Engineer: The target is a DUF559 domain-containing protein from Archaea, and the sequence shown may be only one domain of it.

Target sequence: MSWPNHLTKLSNESYKHFVAKAILFWILRDMKHDVSSEWKVPNGYVDLCDKTTRTLYEIEFHVSKSYRNRKIEQYRMPGYEIIIVDCTRLPSNVEEIRKYLEQFVVPD

Starting binder sequence: QEINEDSVLINVEFTADDGKLMPLAVYPPASGLKPILEVLFKEGERLGKKKKLTSKSIKKIFKKVKKIASKYSDNTFFDIFEEQ

Analyst: Every structure and outcome discussed here is computed, not measured: these are the effects a structure prediction model expects, and real binding may differ.

Engineer: The starting design is the first incumbent. Take glutamine in place of the binder's Ala30, on helix 2. The alanine has no steady contact with the target. Does this variant exceed, retain or fall short of the incumbent's predicted binding?

Analyst: It is predicted to exceed it, so it becomes the incumbent. Gln30 now hydrogen-bonds to the target's Arg29 and Asp30 and lies against Arg29. The likely reason is that a polar amide suits this charged patch, where alanine's small methyl group had little to offer.

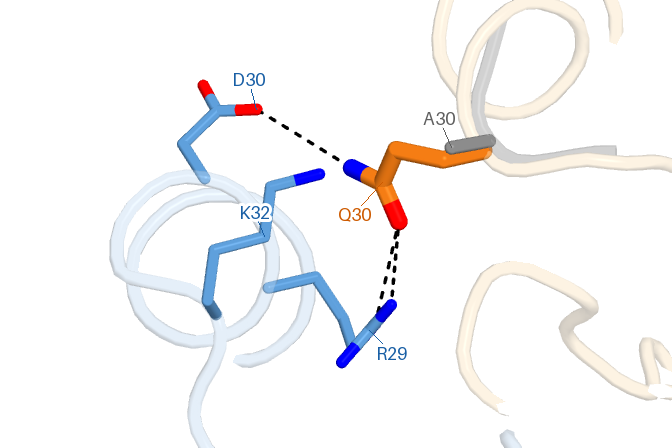
Close-up of glutamine in place of binder Ala30, with the old side chain in gray, the new one in orange and target residues Arg29, Asp30 and Lys32 in blue. In every panel, a dashed line is a polar contact in that particular model; the description keeps to bonds found in a majority of the models.

Engineer: Next, aspartate in place of the binder's Leu33, also on helix 2. The leucine packs against the target's Phe25, Trp26 and Arg29. Does the binder bind better with this substitution?

Analyst: No, it is predicted to bind far worse, and the incumbent stays. Asp33 keeps no steady contact with the target. New salt bridges do appear nearby, from the binder's Asp6 to the target's Arg29 and from the binder's Lys34 to the target's Asp30, but Gln30 loses its hold on Arg29. Presumably a short, charged side chain cannot replace leucine's greasy contact with Phe25 and Trp26, and the new salt bridges do not make up for it.

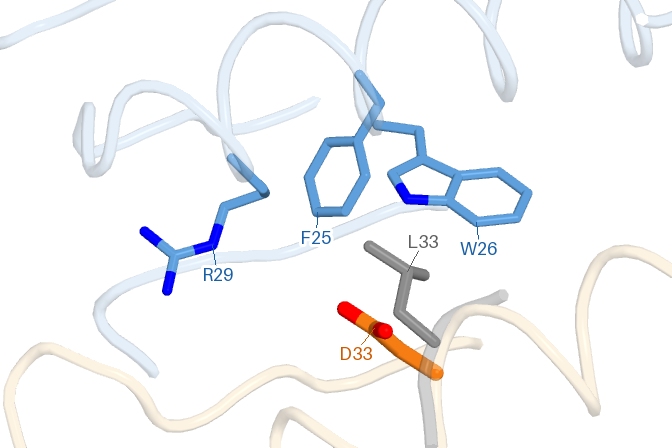
Close-up of aspartate in place of binder Leu33, with target residues Phe25, Trp26 and Arg29.

Engineer: Now three substitutions together: asparagine in place of Leu9, glutamate in place of Asn11 and leucine in place of Gly44. Leu9 and Asn11 sit on the binder's strand 1, pairing backbone to backbone with the target's Asn5, Leu7 and Lys9, and Leu9 also packs on the target's Trp3 and His6. Gly44, on helix 2, only grazes the target's Tyr15. Is the set beneficial for engagement?

Analyst: Yes, it is predicted to be beneficial, and this variant becomes the incumbent. The strand pairing survives. Asn9 still packs on His6 but gives up Trp3, Glu11 adds a hydrogen bond to His6, and Leu44 packs on Tyr15 and Phe18. The binder's Leu47 also reaches Tyr15, while Leu40 loses Phe18 and Phe41 loses a backbone hydrogen bond to Tyr15. Extra polar contact at His6 and extra greasy contact at Tyr15 may both help, but the three changes came together, so none can be credited alone.

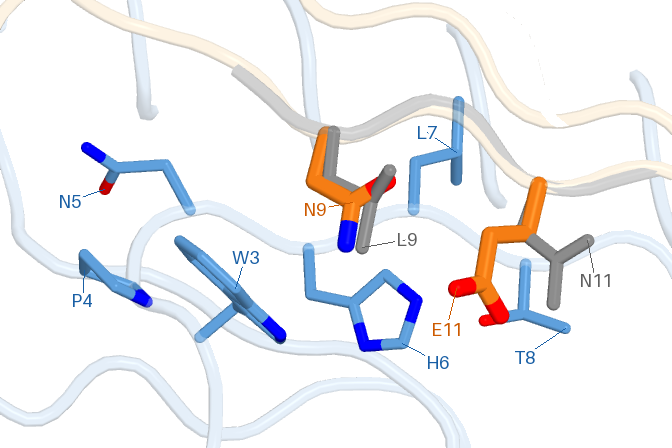
Close-up of asparagine in place of binder Leu9 and glutamate in place of binder Asn11, with target residues Trp3, Pro4, Asn5, His6, Leu7 and Thr8.

Engineer: Another set of three: tryptophan in place of Val12, serine in place of Leu21 and phenylalanine in place of Lys34. Val12, on strand 1, packs on the target's Lys9; Leu21, on strand 2, makes only slight contact with the target's Ser11; Lys34, on helix 2, lies against the target's Trp26. Does the set tighten or loosen the modelled complex?

Analyst: It is predicted to loosen it greatly, so the incumbent stays. The model finds no placement it can trust, which leaves no new contacts to interpret. Tryptophan is much bulkier than valine and may not fit on the strand, but the set does not show which change does the damage.

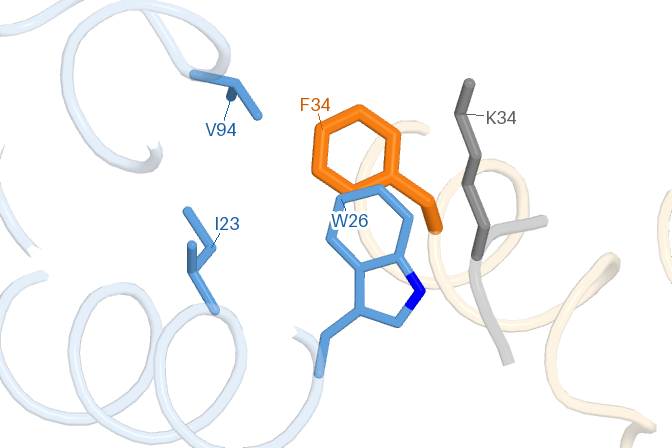
Close-up of phenylalanine in place of binder Lys34, with target residues Ile23, Trp26 and Val94.

Engineer: Consider asparagine in place of Thr15, leucine in place of Glu38 and alanine in place of Ile61. Thr15, at the far end of strand 1, hydrogen-bonds to the target's Ser11. Glu38 on helix 2 and Ile61 on helix 3 have no steady contact with the target. How does this variant compare with the incumbent?

Analyst: It is predicted to fall far short, and the incumbent stays. Again the model cannot settle how the two proteins fit together. Only Thr15 was touching the target, which makes it a natural suspect, but the other two changes could equally disturb the binder itself.

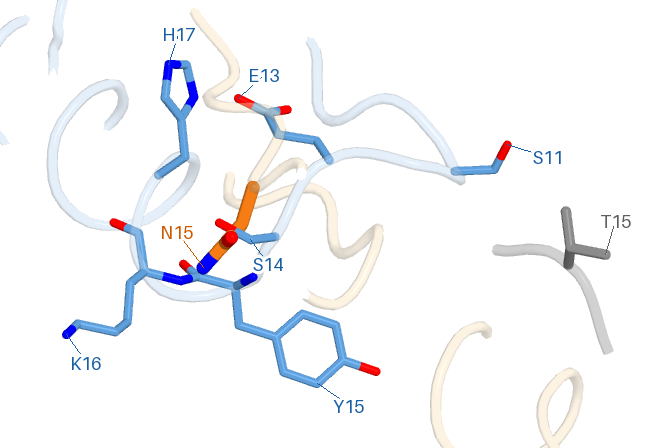
Close-up of asparagine in place of binder Thr15, laid onto the earlier design's pose, with target residues Ser11, Glu13, Ser14, Tyr15, Lys16 and His17.

Engineer: Asparagine in place of Thr15 comes up again, now with proline in place of Glu5 and aspartate in place of Val8. Glu5, on helix 1, uses its backbone to hydrogen-bond with the target's Asn5 and Arg29. Val8, in the loop before strand 1, packs on the target's Phe25. Does the binder do better?

Analyst: No, the prediction is far worse, and the incumbent stays. No dependable arrangement emerges. An acid facing Phe25 looks unfavorable, but with three contact positions altered at once, the cause remains open.

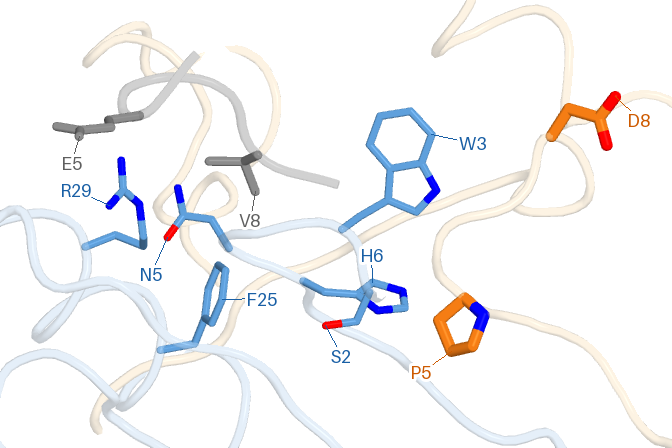
Close-up of proline in place of binder Glu5 and aspartate in place of binder Val8, laid onto the earlier design's pose, with target residues Ser2, Trp3, Asn5, His6, Phe25 and Arg29.

Engineer: Then take aspartate in place of Val8 alone, at that same contact with the target's Phe25. Can it be regarded as beneficial?

Analyst: No, it is predicted to be strongly detrimental, and the incumbent stays. This single substitution is enough to cost the model its trusted placement. The likely reason is polarity: valine offers Phe25 a greasy surface, whereas aspartate brings a charge that an aromatic ring does little to satisfy.

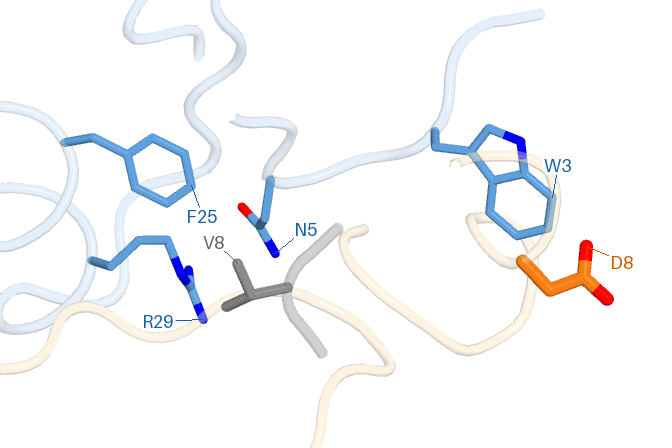
Close-up of aspartate in place of binder Val8, laid onto the earlier design's pose, with target residues Trp3, Asn5, Phe25 and Arg29.

Engineer: What about isoleucine in place of Val12, the strand 1 residue that packs on the target's Lys9? Does the complex tighten or loosen?

Analyst: Neither; the predicted binding is about the same, so the incumbent stays. Ile12 packs on Lys9 just as valine did. The two side chains are close in shape and equally greasy, which probably explains the small effect.

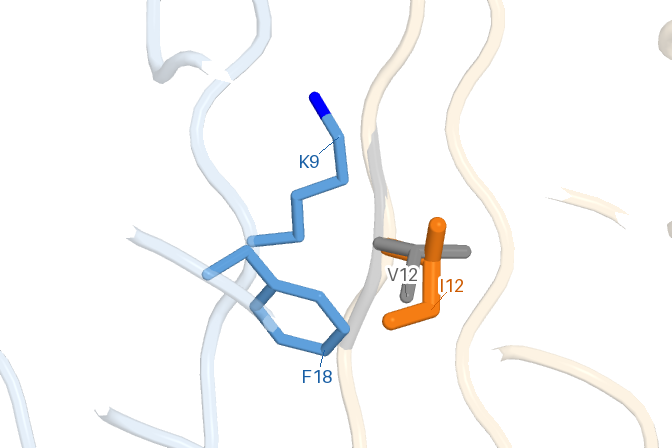
Close-up of isoleucine in place of binder Val12, with target residues Lys9 and Phe18.

Engineer: Keep isoleucine in place of Val12, and add proline in place of Glu2 and arginine in place of Glu13. Glu2, on helix 1, has no steady contact with the target. Glu13, on strand 1, pairs through its backbone with the target's Lys9 and packs on the target's Ser11. Does this variant exceed, retain or fall short of the incumbent's binding?

Analyst: It is predicted to retain it, with no gain to carry forward. Arg13 keeps the pairing with Lys9, adds a backbone hydrogen bond to Ser11 and still packs there, while the binder's Glu11 loses its packing on His6. Position 13 seems to engage largely through its backbone, which would explain why even a reversal of charge is tolerated.

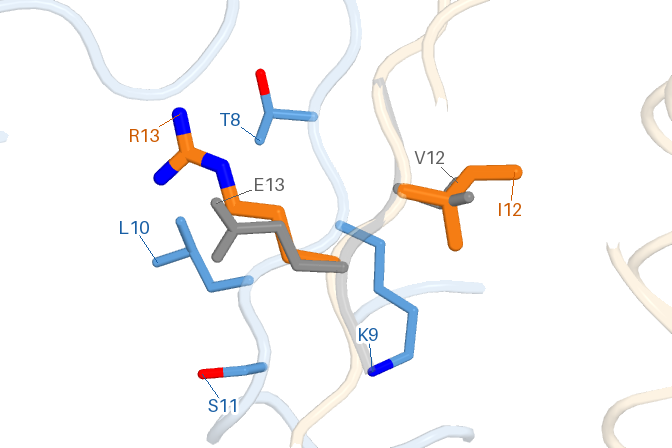
Close-up of arginine in place of binder Glu13 and isoleucine in place of binder Val12, with target residues Thr8, Lys9, Leu10 and Ser11.

Engineer: Now asparagine in place of Asp6, tyrosine in place of Leu37 and glutamine in place of Phe41. Asp6, on helix 1, forms a salt bridge with the target's Lys32. On helix 2, Leu37 packs on the target's Ala22 and Trp26, and Phe41 on its Val19, Ala22, Ile23 and Val94. Is the binding better?

Analyst: No, it is predicted to be far worse, and the incumbent stays. The model offers no reliable placement. Putting polar glutamine where Phe41 met a greasy pocket is a plausible cause, but the loss of Asp6's charge or the bulkier Tyr37 could also contribute.

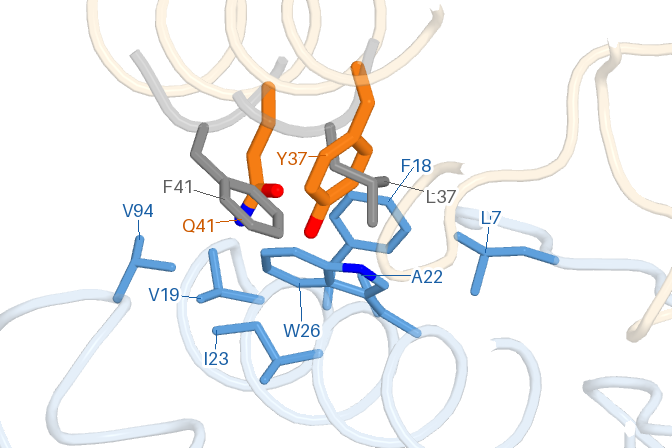
Close-up of glutamine in place of binder Phe41 and tyrosine in place of binder Leu37, laid onto the earlier design's pose, with target residues Leu7, Phe18, Val19, Ala22, Ile23, Trp26 and Val94.

Engineer: Let me isolate asparagine in place of Thr15, the residue that hydrogen-bonds to the target's Ser11. Is it beneficial by itself?

Analyst: No, it is predicted to be strongly detrimental on its own, and the incumbent stays. The model loses its clear placement here too. The contacts do not explain why: asparagine can also form hydrogen bonds, so polarity alone is no answer.

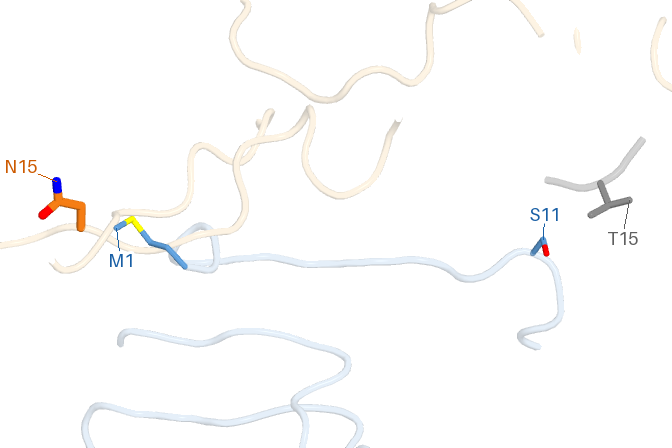
Close-up of asparagine in place of binder Thr15, laid onto the earlier design's pose, with target residues Met1 and Ser11.

Engineer: Next, arginine in place of Val8, valine in place of Ile10 and glutamine in place of Glu11. Val8 packs on the target's Phe25, and Ile10 makes only slight contact with the target's Leu7. Glu11 hydrogen-bonds to and packs on the target's His6, and its backbone pairs with Leu7 and Lys9. Does the complex tighten or loosen?

Analyst: It is predicted to loosen greatly, so the incumbent stays. No trustworthy pose remains. A charged side chain at position 8 is again a poor match for Phe25, which may be the main problem, though the set does not isolate it.

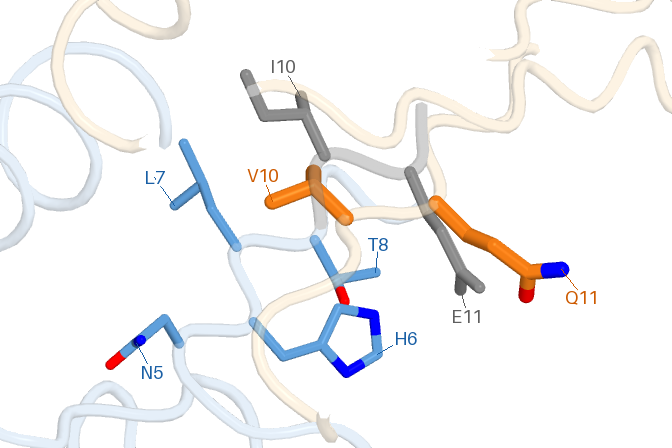
Close-up of glutamine in place of binder Glu11 and valine in place of binder Ile10, laid onto the earlier design's pose, with target residues Asn5, His6, Leu7 and Thr8.

Engineer: And proline in place of Glu2 alone, near the start of helix 1, where the glutamate has no steady contact with the target?

Analyst: It is predicted to retain the incumbent's binding, neither better nor worse, so nothing changes. Pro2 makes no steady contact either, which fits a position away from the interface.

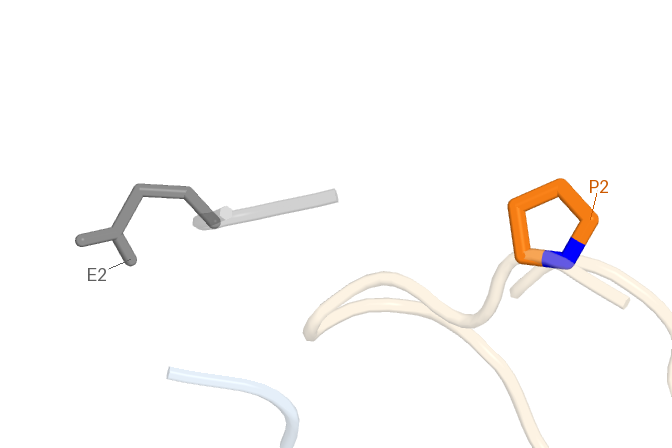
Close-up of proline in place of binder Glu2, with the old binder laid onto the new pose and no target residue close enough to be drawn.

Engineer: Arginine in place of Asn4, also on helix 1 and also without steady contact with the target: does the binder bind better?

Analyst: No, about the same by prediction, and the incumbent stays. Arg4 gains no steady contact. Its neighbors shift, though: Glu5 loses its backbone hydrogen bonds to the target's Asn5 and Arg29, and Asp6 loses its salt bridge with Lys32. Since the prediction barely moves, those helix 1 contacts may matter less than they appear to.

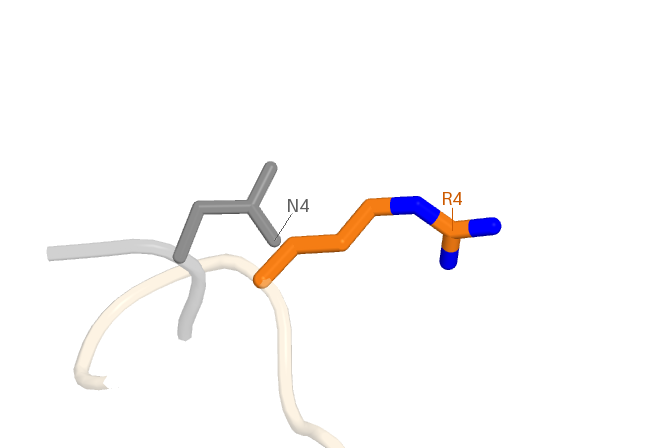
Close-up of arginine in place of binder Asn4, with no target residue close enough to be drawn.

Engineer: Try arginine in place of both Glu5 and Glu11, with valine in place of Leu44. Glu5 makes backbone hydrogen bonds to the target's Asn5 and Arg29, Glu11 engages His6 as well as pairing with the strand, and Leu44 packs on Tyr15 and Phe18. Is the set beneficial?

Analyst: No, it is predicted to be inconsequential, and the incumbent stays. Arg5 keeps its backbone bonds and adds a salt bridge with the target's Asp34, a sensible pairing of opposite charges. Arg11 keeps the strand pairing but trades His6 for Thr8, and Val44 keeps Tyr15 but swaps Phe18 for Lys9. Gains and losses may simply cancel.

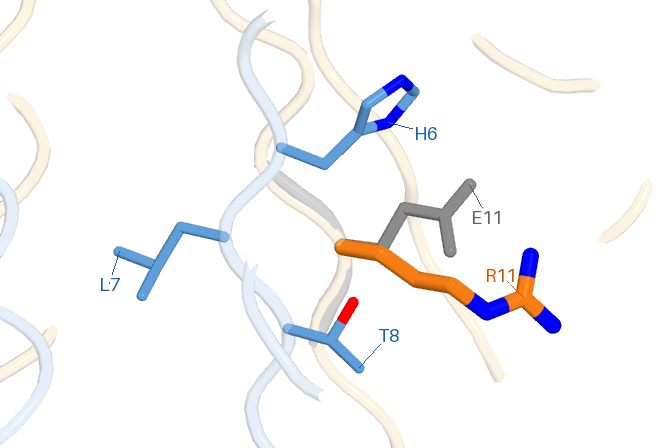
Close-up of arginine in place of binder Glu11, with target residues His6, Leu7 and Thr8.

Engineer: Then alanine in place of both Glu13 and Leu37, with phenylalanine in place of Leu47. Glu13 pairs with the target's Lys9 and packs on Ser11, Leu37 packs on Ala22 and Trp26, and Leu47, further along helix 2, packs on Tyr15. Does the complex tighten or loosen?

Analyst: It is predicted to loosen greatly, and the incumbent stays. No settled pose survives. Alanine is much smaller than leucine, so lost packing at position 37 is a reasonable suspicion, but the set cannot confirm it.

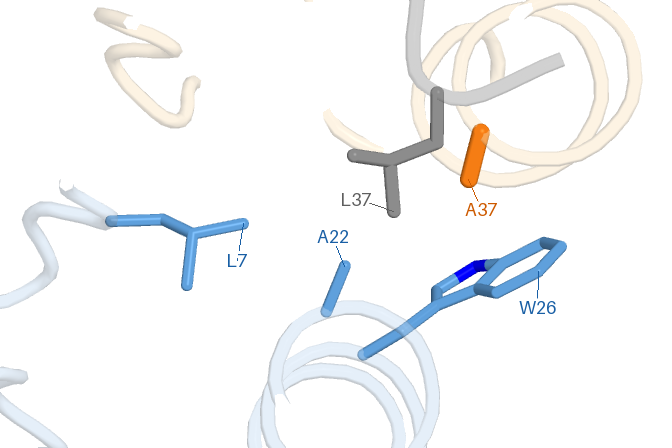
Close-up of alanine in place of binder Leu37, with target residues Leu7, Ala22 and Trp26.

Engineer: Which design stands as the overall best?

Analyst: The variant with Asn9, Glu11 and Leu44, built on the earlier Gln30 substitution. It is predicted to bind better than the starting design.

Final binder sequence: QEINEDSVNIEVEFTADDGKLMPLAVYPPQSGLKPILEVLFKELERLGKKKKLTSKSIKKIFKKVKKIASKYSDNTFFDIFEEQ

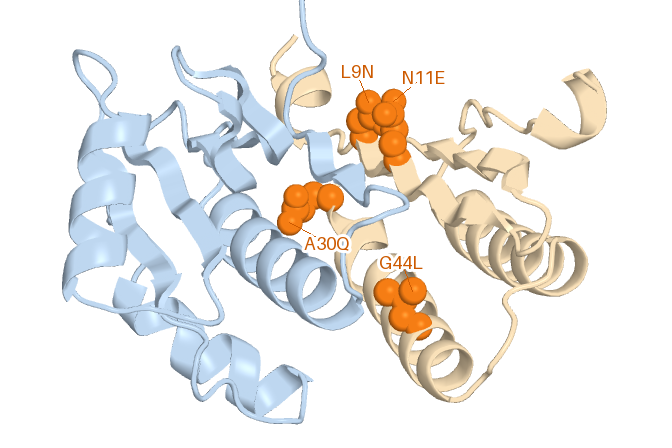
The whole final complex, with the target in pale blue, the binder in pale orange and the side chains that differ from the start as orange spheres.

Engineer: What does this target want from a binder?

Analyst: The predictions favor two surfaces working together. On helix 2, the target's Phe25, Trp26, Ala22 and Ile23 call for greasy side chains. Leu33 is the clearest case, since aspartate there is damaging by itself. Leu37 and Phe41 look similar, but their replacements were only tried in sets. Leucine at 44 arrived with an improvement, and valine there was tolerated in a neutral set. At the helix's edge, position 30 favors a polar side chain that can reach Arg29 and Asp30, as glutamine does.

On strand 1, the backbone pairing with the target's Asn5, Leu7 and Lys9 is worth preserving. Side chains there have some freedom: position 12 accepts valine or isoleucine, and position 13 tolerates arginine. Glutamate at 11 came with a gain, yet arginine fitted a neutral set. Thr15 is best left alone, at least as far as asparagine is concerned, even though the reason is unclear.

In the loop, position 8 needs a small greasy residue facing Phe25. Aspartate fails there alone, and arginine appeared in a failing set. Early helix 1 is more forgiving: proline at 2 and arginine at 4 change little. Above all, the predictions advise against placing charge on the greasy patch, and against reading a failed set as a verdict on each of its members.